# Dressing a greasy helix with charged edges: a nanobody against a bacterial glucosyltransferase

Some protein surfaces ask a binder to do two things at once. The target here, alpha-L-glycero-D-manno-heptose beta-1,4-glucosyltransferase from bacteria, shows a largely helical patch where Trp200, Phe203, Leu199, Val207 and Leu208 offer oily, partly aromatic surface. Basic residues, Arg204 and Lys209 among them, sit right beside it. A binder must cover the grease without burying those positive charges unpaired.

Target sequence: MITYNEADKIADAVASVTWADEVLVLDSNSTDDTAKIATKLGATVKQIPFTTFGKLRNDAIASCTHDWVFSLDADERCTKVARAEIERVLAQPDADAYYVPRRNWFMGRWIRHSGWYPDYRQPQLFRKTAMKFNDQDEVHESYRVEGKIGYFESSIVQVPFQNLEQLVHKMQRYSTLGARKLERKNKRFGMGTALVHGLWAFFRIYVLKRGFLDGWAGFVLALGNFEGTFYRYAKAATAKTNWAQPPSEDDAK

The binder is a nanobody, numbered sequentially along the chain shown, not by an antibody scheme.

Starting nanobody: QVQLQESGGGLVQAGGSLRLSCAASGNTSSIFLTGWYRQAPGKEREFVAGIGDDLTDYADSVKGRFTISRDNAKNTVYLQMNSLKPEDTAVYYCAAYTLLDGKLYWGQGTQVTVSS

At the start, binder residues Phe32 and Leu33 in CDR1, Leu55 in CDR2 and Tyr97 in CDR3 covered the oily surface. Asp57 formed salt bridges with the target's Arg204 and Lys209. From the framework, Phe47 lay against Leu208 and Lys209, while Tyr37's side chain hydrogen-bonded to the backbone of Leu208. Poses and binding verdicts alike came from a structure prediction model; nothing was measured in a lab.

Each trial altered the best design so far, called the parent.

## Leu33 and its neighbors on the oily face

In the first trial, the p.Leu33Val variant was predicted to engage the target about as strongly as the parent did, and the parent was kept. Leu33 had touched the target's Trp200, Phe203 and Leu208; Val33 held on to Trp200 and Leu208, and nearby Phe32 picked up Leu199. Valine is smaller but still oily, which probably explains the small effect.

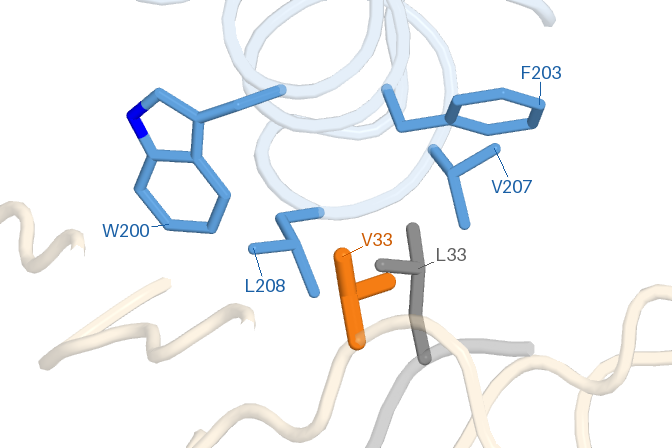
Close-up of p.Leu33Val, old side chain gray and new one orange, near the target's Trp200, Phe203, Val207 and Leu208 in blue. Dashes in these pictures mark polar contacts in a single prediction; the discussion ignores those that don't recur across predictions.

Next came a binder with p.Leu33Ile + p.Thr34Ile + p.Leu99Ser, by prediction a weaker hit than the parent, which stayed in place. Thr34 had only grazed Leu208, and Leu99 had only grazed Phe203. The variant's pose was too uncertain to read new contacts. Polar Ser99 may have suited the oily surface poorly, but the three replacements cannot be separated.

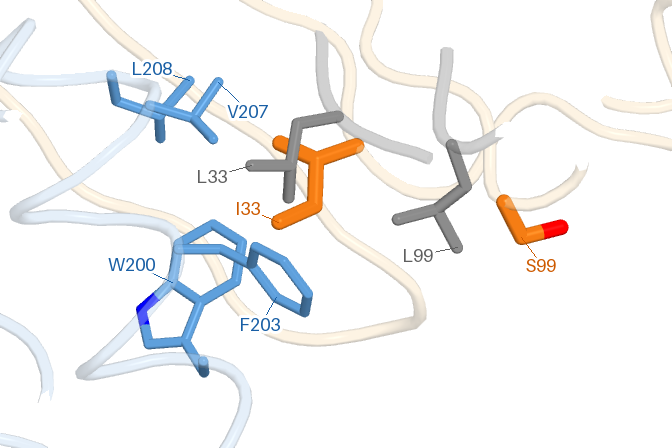
Close-up of p.Leu33Ile and p.Leu99Ser near the target's Trp200, Phe203, Val207 and Leu208.

With p.Leu33Thr + p.Ile51Gln + p.Leu55Phe, the model expected the binder to hold the target less avidly, so the parent was retained. Leu55 had rested on His197 and Trp200, and Ile51 had lightly met Trp200. No dependable pose emerged. Two oily side chains had become polar ones, a plausible cost on this surface, though Phe55 could also have contributed.

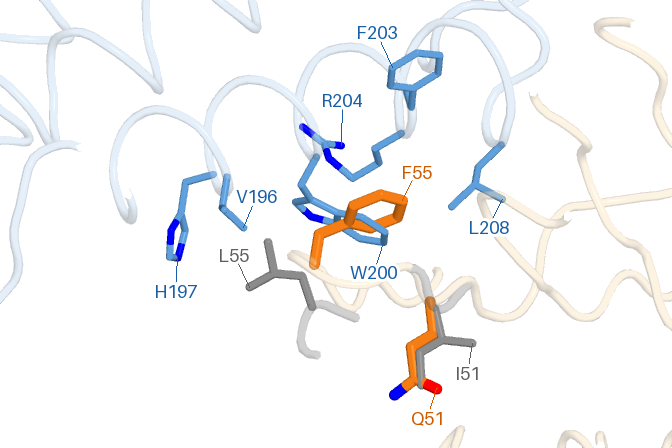
Close-up of p.Leu55Phe and p.Ile51Gln, laid onto the parent's pose, with the target's Val196, His197, Trp200, Phe203, Arg204 and Leu208.

A note on p.Leu33Asn + p.Leu55Lys + p.Tyr97Asn: predicted affinity for the target weakened, and the parent stood. Tyr97 had covered Phe203 and Val207, so all three positions had been working contacts. The new arrangement could not be placed reliably. Polar or charged groups probably made poor substitutes against oily residues, and Lys55 also brought positive charge to a site already rich in it.

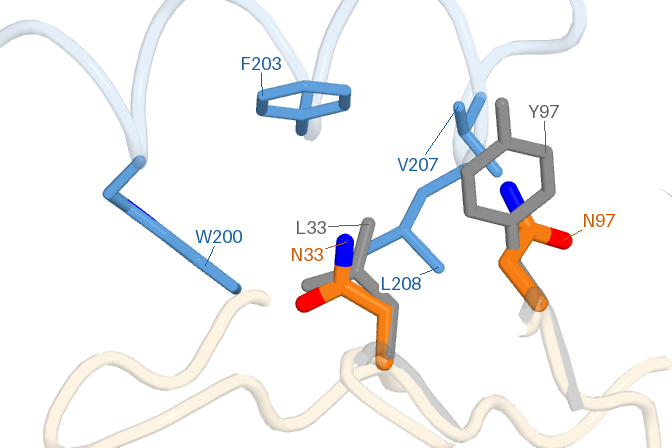
Close-up of p.Leu33Asn and p.Tyr97Asn, laid onto the parent's pose, with the target's Trp200, Phe203, Val207 and Leu208.

## The outer stretch of CDR3

The trial of p.Thr98Asp + p.Leu100Ala + p.Lys103Arg was expected to leave the complex with the target essentially unchanged, and the parent was not replaced. None of the three positions had a lasting target contact before or after, which likely explains the tolerance. Nearby Leu104 did gain contact with the target's Phe212.

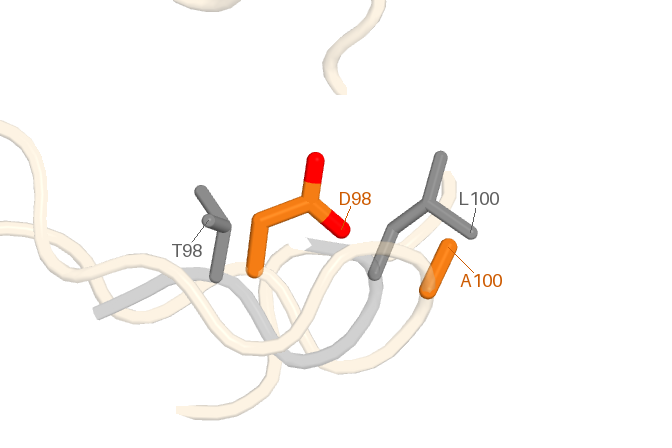
Close-up of p.Thr98Asp and p.Leu100Ala, with no target residue close enough to be drawn.

## Thr56 and Asp54 in CDR2

It was the p.Thr56Leu variant whose binding was assessed next, and that binding was predicted to be weaker than the parent's, so the replacement was dropped. Thr56 had made only slight contact with Trp200. The model could not settle on a pose for Leu56. Leucine's extra bulk may have been hard to fit, but the contacts do not show this.

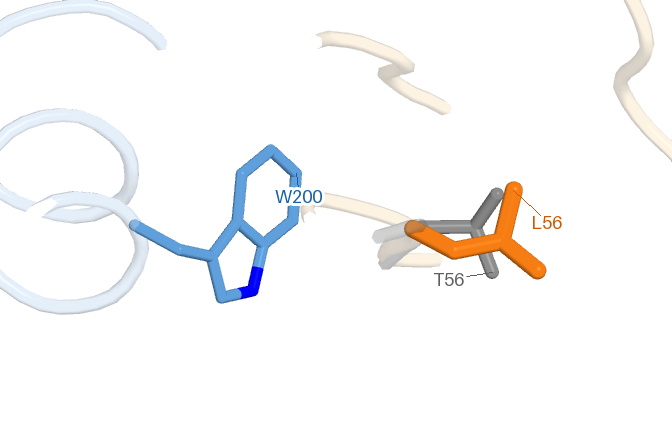
Close-up of p.Thr56Leu, laid onto the parent's pose, with the target's Trp200.

The p.Asp54Gly variant was predicted to engage the target more strongly than the parent did, and it became the new parent. Neither Asp54 nor Gly54 had a steady contact with the target, so the contacts do not explain the gain. Glycine gives a loop more freedom, which might have helped its neighbors settle.

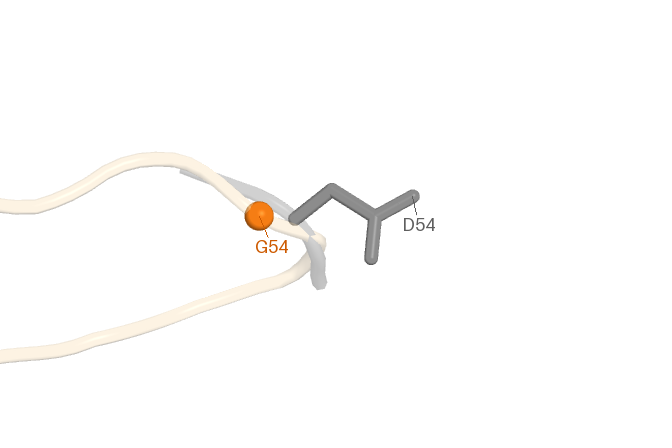
Close-up of p.Asp54Gly, with no target residue close enough to be drawn.

## Leu55 and the residues around it

The binder with p.Leu55Ile + p.Tyr97Ile + p.Leu99Val was a far weaker hit than the parent by prediction, and the parent remained. Leu55 had covered His197 and Trp200, Tyr97 had covered Phe203 and Val207, and Leu99 had touched Phe203. The variant's contacts could not be trusted. All three newcomers were oily, so greasiness alone was evidently not enough; losing Tyr97's aromatic ring may have mattered.

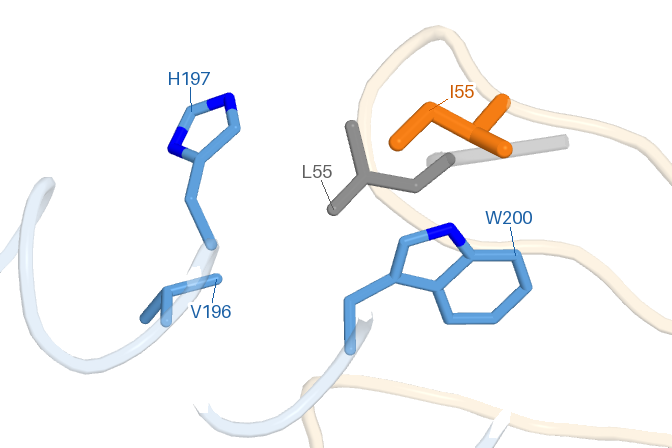
Close-up of p.Leu55Ile with the target's Val196, His197 and Trp200.

With p.Thr34Asn + p.Asp53Arg + p.Leu55Pro, the binder was expected to grip the target less avidly, and the parent was kept. Asn34 and Arg53 made the same faint contacts as their predecessors, with Leu208 and Val196 respectively. Pro55 kept Trp200 but lost His197, while Leu104 gained Val207. The reduced cover at position 55 is one likely cause, though not an isolated one.

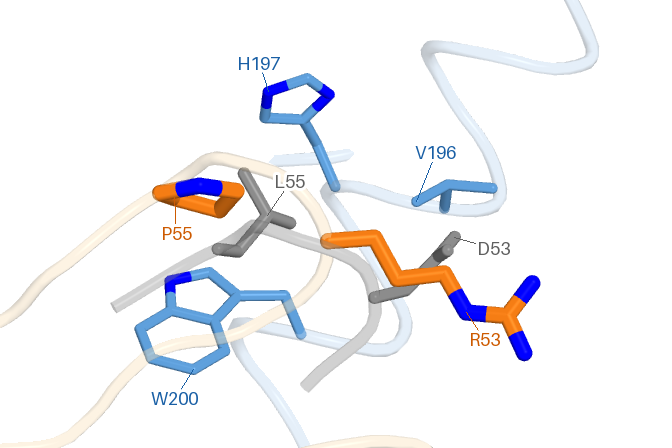
Close-up of p.Leu55Pro and p.Asp53Arg with the target's Val196, His197 and Trp200.

## Back to CDR1

A note on p.Leu33Val + p.Thr98Ser: predicted affinity for the target improved, and this pair was carried forward. Val33 kept Trp200, Phe203 and Leu208 but gave up Val207, while position 98 still touched nothing steadily. Around them, Phe32 gained Leu199, Asp53 gained Val196 and Leu104 gained Val207. This wider contact may account for the gain, but neither replacement can claim it alone.

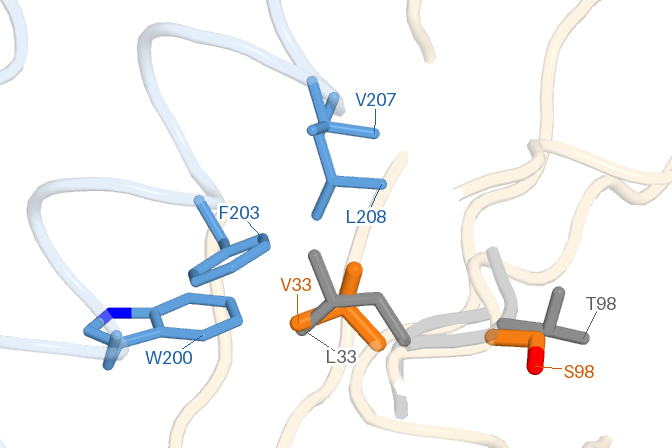
Close-up of p.Leu33Val and p.Thr98Ser near the target's Trp200, Phe203, Val207 and Leu208.

In the next trial, p.Phe32Leu was expected to weaken the complex with the target, and the parent stayed. Phe32 had covered both Leu199 and Phe203; Leu32 kept only Phe203. Two CDR3 contacts also went, Leu99 with Phe203 and Leu104 with Val207. The smaller, non-aromatic side chain probably covered too little on its own.

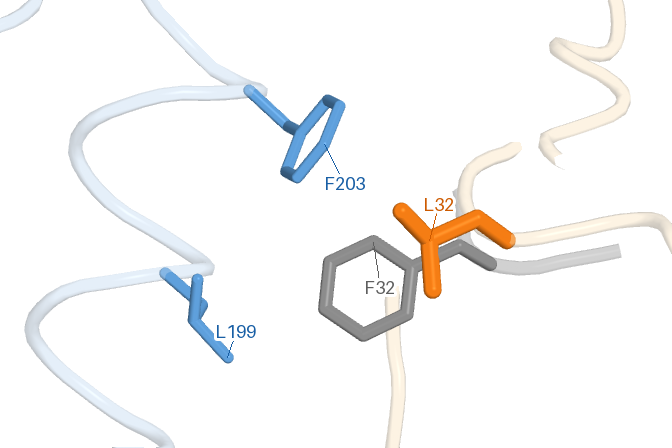
Close-up of p.Phe32Leu with the target's Leu199 and Phe203.

## Where CDR1 meets the CDR2 turn

It was the p.Phe32Tyr + p.Gly52Asp + p.Asp53Pro variant whose binding was then assessed, and it was predicted to be far weaker than the parent's, which was retained. Gly52 had just brushed Trp200, and Asp53 had lain against Val196. No credible pose was available for comparison. Asp52 would have put a charge and added bulk near Trp200, a possible problem among several.

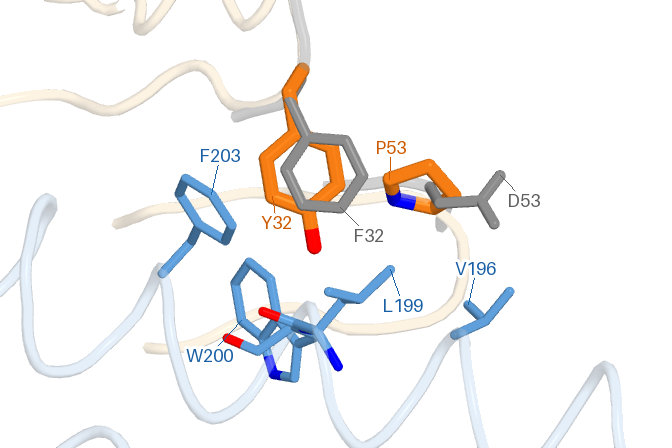
Close-up of p.Phe32Tyr and p.Asp53Pro, laid onto the parent's pose, with the target's Val196, Leu199, Trp200 and Phe203.

The p.Phe32Tyr + p.Gly52Trp variant was predicted to engage the target far less strongly than the parent did, and the parent held its place. Trp52 gained Val196, Leu199 and Trp200. Yet Tyr32 lost Leu199, Val33 lost Trp200, Asp53 lost Val196 and Leu104 lost Val207. The large new side chain seems to have displaced useful neighbors rather than adding to them.

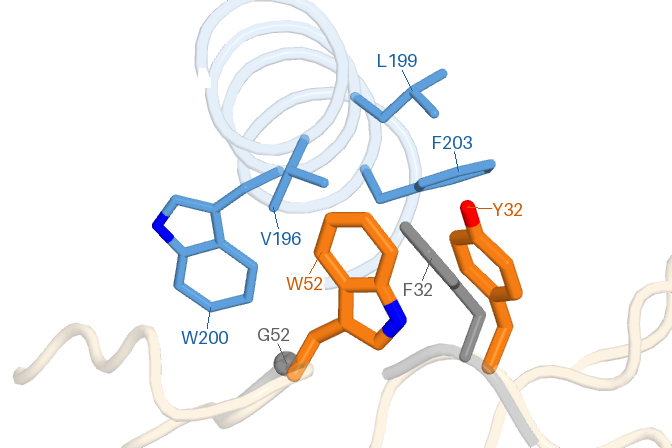
Close-up of p.Gly52Trp and p.Phe32Tyr with the target's Val196, Leu199, Trp200 and Phe203.

The binder with p.Gly50Ala was, by prediction, a much weaker hit than the parent and went no further. Gly50 had skimmed Trp200 and Leu208, and the variant's own contacts were unclear. The replacement adds only a methyl group, so space there may be very tight.

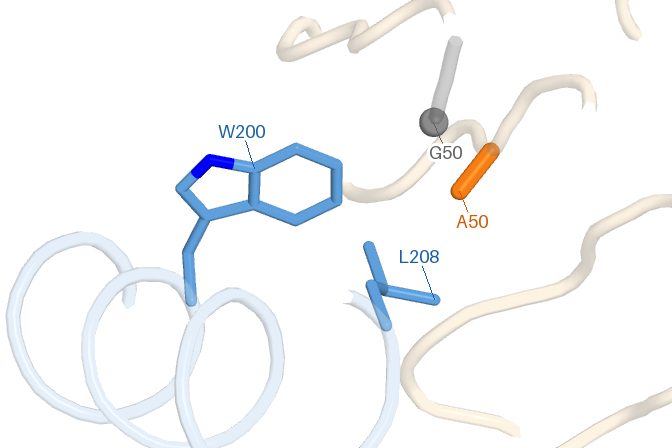
Close-up of p.Gly50Ala with the target's Trp200 and Leu208.

## The acidic contact at Asp57

With p.Asp57Glu, the binder was expected to hold the target far less avidly, so the parent was unchanged. Asp57 had touched Trp200 and Arg204 and formed salt bridges with Arg204 and Lys209. Glutamate carries the same charge on a longer side chain, which suggests that length matters here as well as charge. With no reliable pose, the fate of the salt bridges is unknown.

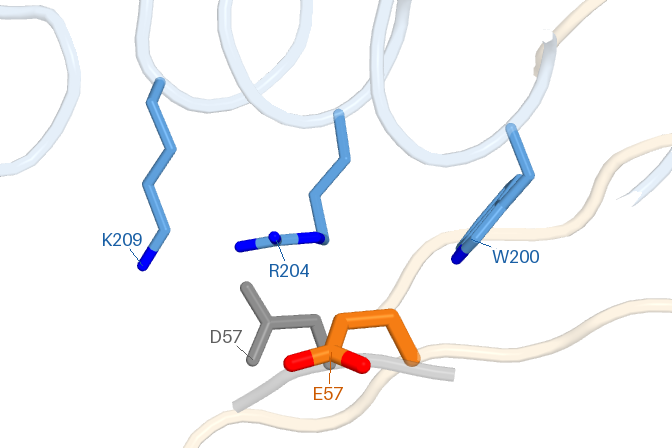
Close-up of p.Asp57Glu with the target's Trp200, Arg204 and Lys209.

## Positions 32 and 53 together

A note on p.Phe32Leu + p.Asp53Phe + p.Leu100Arg: predicted affinity for the target improved, and the trio was adopted. Leu32 kept Phe203 but lost Leu199. Phe53 exchanged Asp53's contact with Val196 for Leu199, Trp200 and Phe203, while Arg100 touched nothing steadily. Elsewhere, Glu44 gained a salt bridge with the target's Arg112, and Leu104 moved from Val207 to Phe212. Asp57 lost Trp200 and Leu99 lost Phe203. An aromatic Phe53 on this oily surface may have offset the smaller Leu32, but the trio was never split.

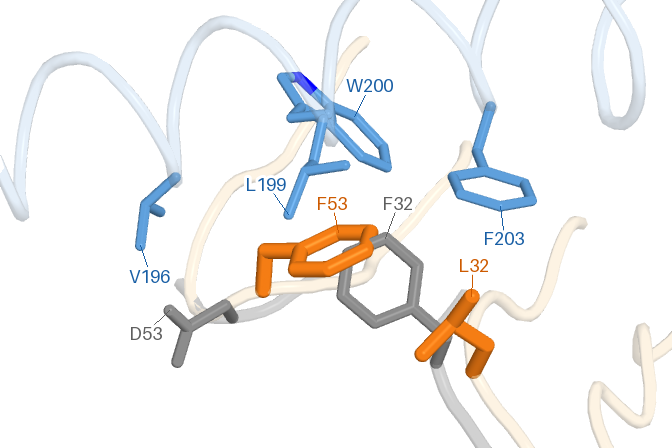
Close-up of p.Asp53Phe and p.Phe32Leu with the target's Val196, Leu199, Trp200 and Phe203.

## The design that came out on top

That last variant finished as the overall best, predicted to bind far more strongly than the starting nanobody, with moderate confidence in its interface. It combines p.Phe32Leu, p.Leu33Val, p.Asp53Phe, p.Asp54Gly, p.Thr98Ser and p.Leu100Arg.

Final nanobody: QVQLQESGGGLVQAGGSLRLSCAASGNTSSILVTGWYRQAPGKEREFVAGIGFGLTDYADSVKGRFTISRDNAKNTVYLQMNSLKPEDTAVYYCAAYSLRDGKLYWGQGTQVTVSS

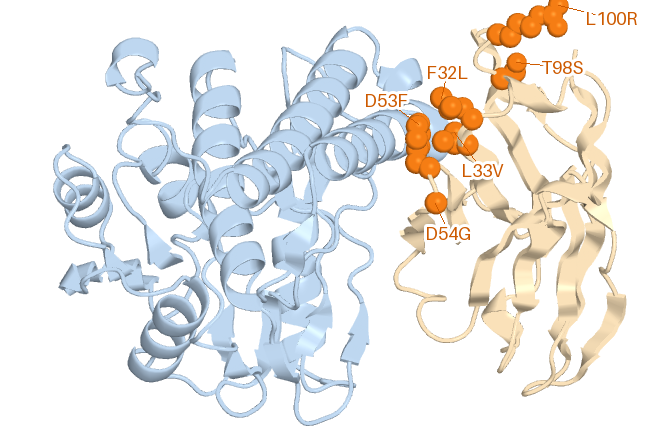
The whole final complex, target pale blue and binder pale orange, with the side chains that differ from the start as orange spheres.

## What this target wants from a binder

The predictions favor oily cover over Trp200, Phe203 and Leu208, supplied by the right shapes. At position 33, valine served well; isoleucine, threonine and asparagine appeared only in weaker combinations. Leucine at 55 and tyrosine at 97 look worth keeping, since every combination that replaced them fared worse, though neither was tested alone. Phenylalanine at 53 looks promising, and leucine at 32 seems acceptable alongside it, but not by itself.

Next to that surface, the predictions favor an aspartate at 57 facing Arg204 and Lys209; even glutamate was a poor stand-in. Glycine is favored at 50 and 54, each on the evidence of a single replacement, and probably at 52, where both bulkier options came with Tyr32. Threonine at 56 is better left alone than changed to leucine.

Tyr37, Glu44 and Phe47 contact the target in the final model but were never varied, so keeping them is the cautious choice. Positions 98 and 100 offer more freedom, having tolerated changes without touching the target. The main things to avoid are polar swaps on the oily face and extra bulk where CDR2 runs close to Trp200.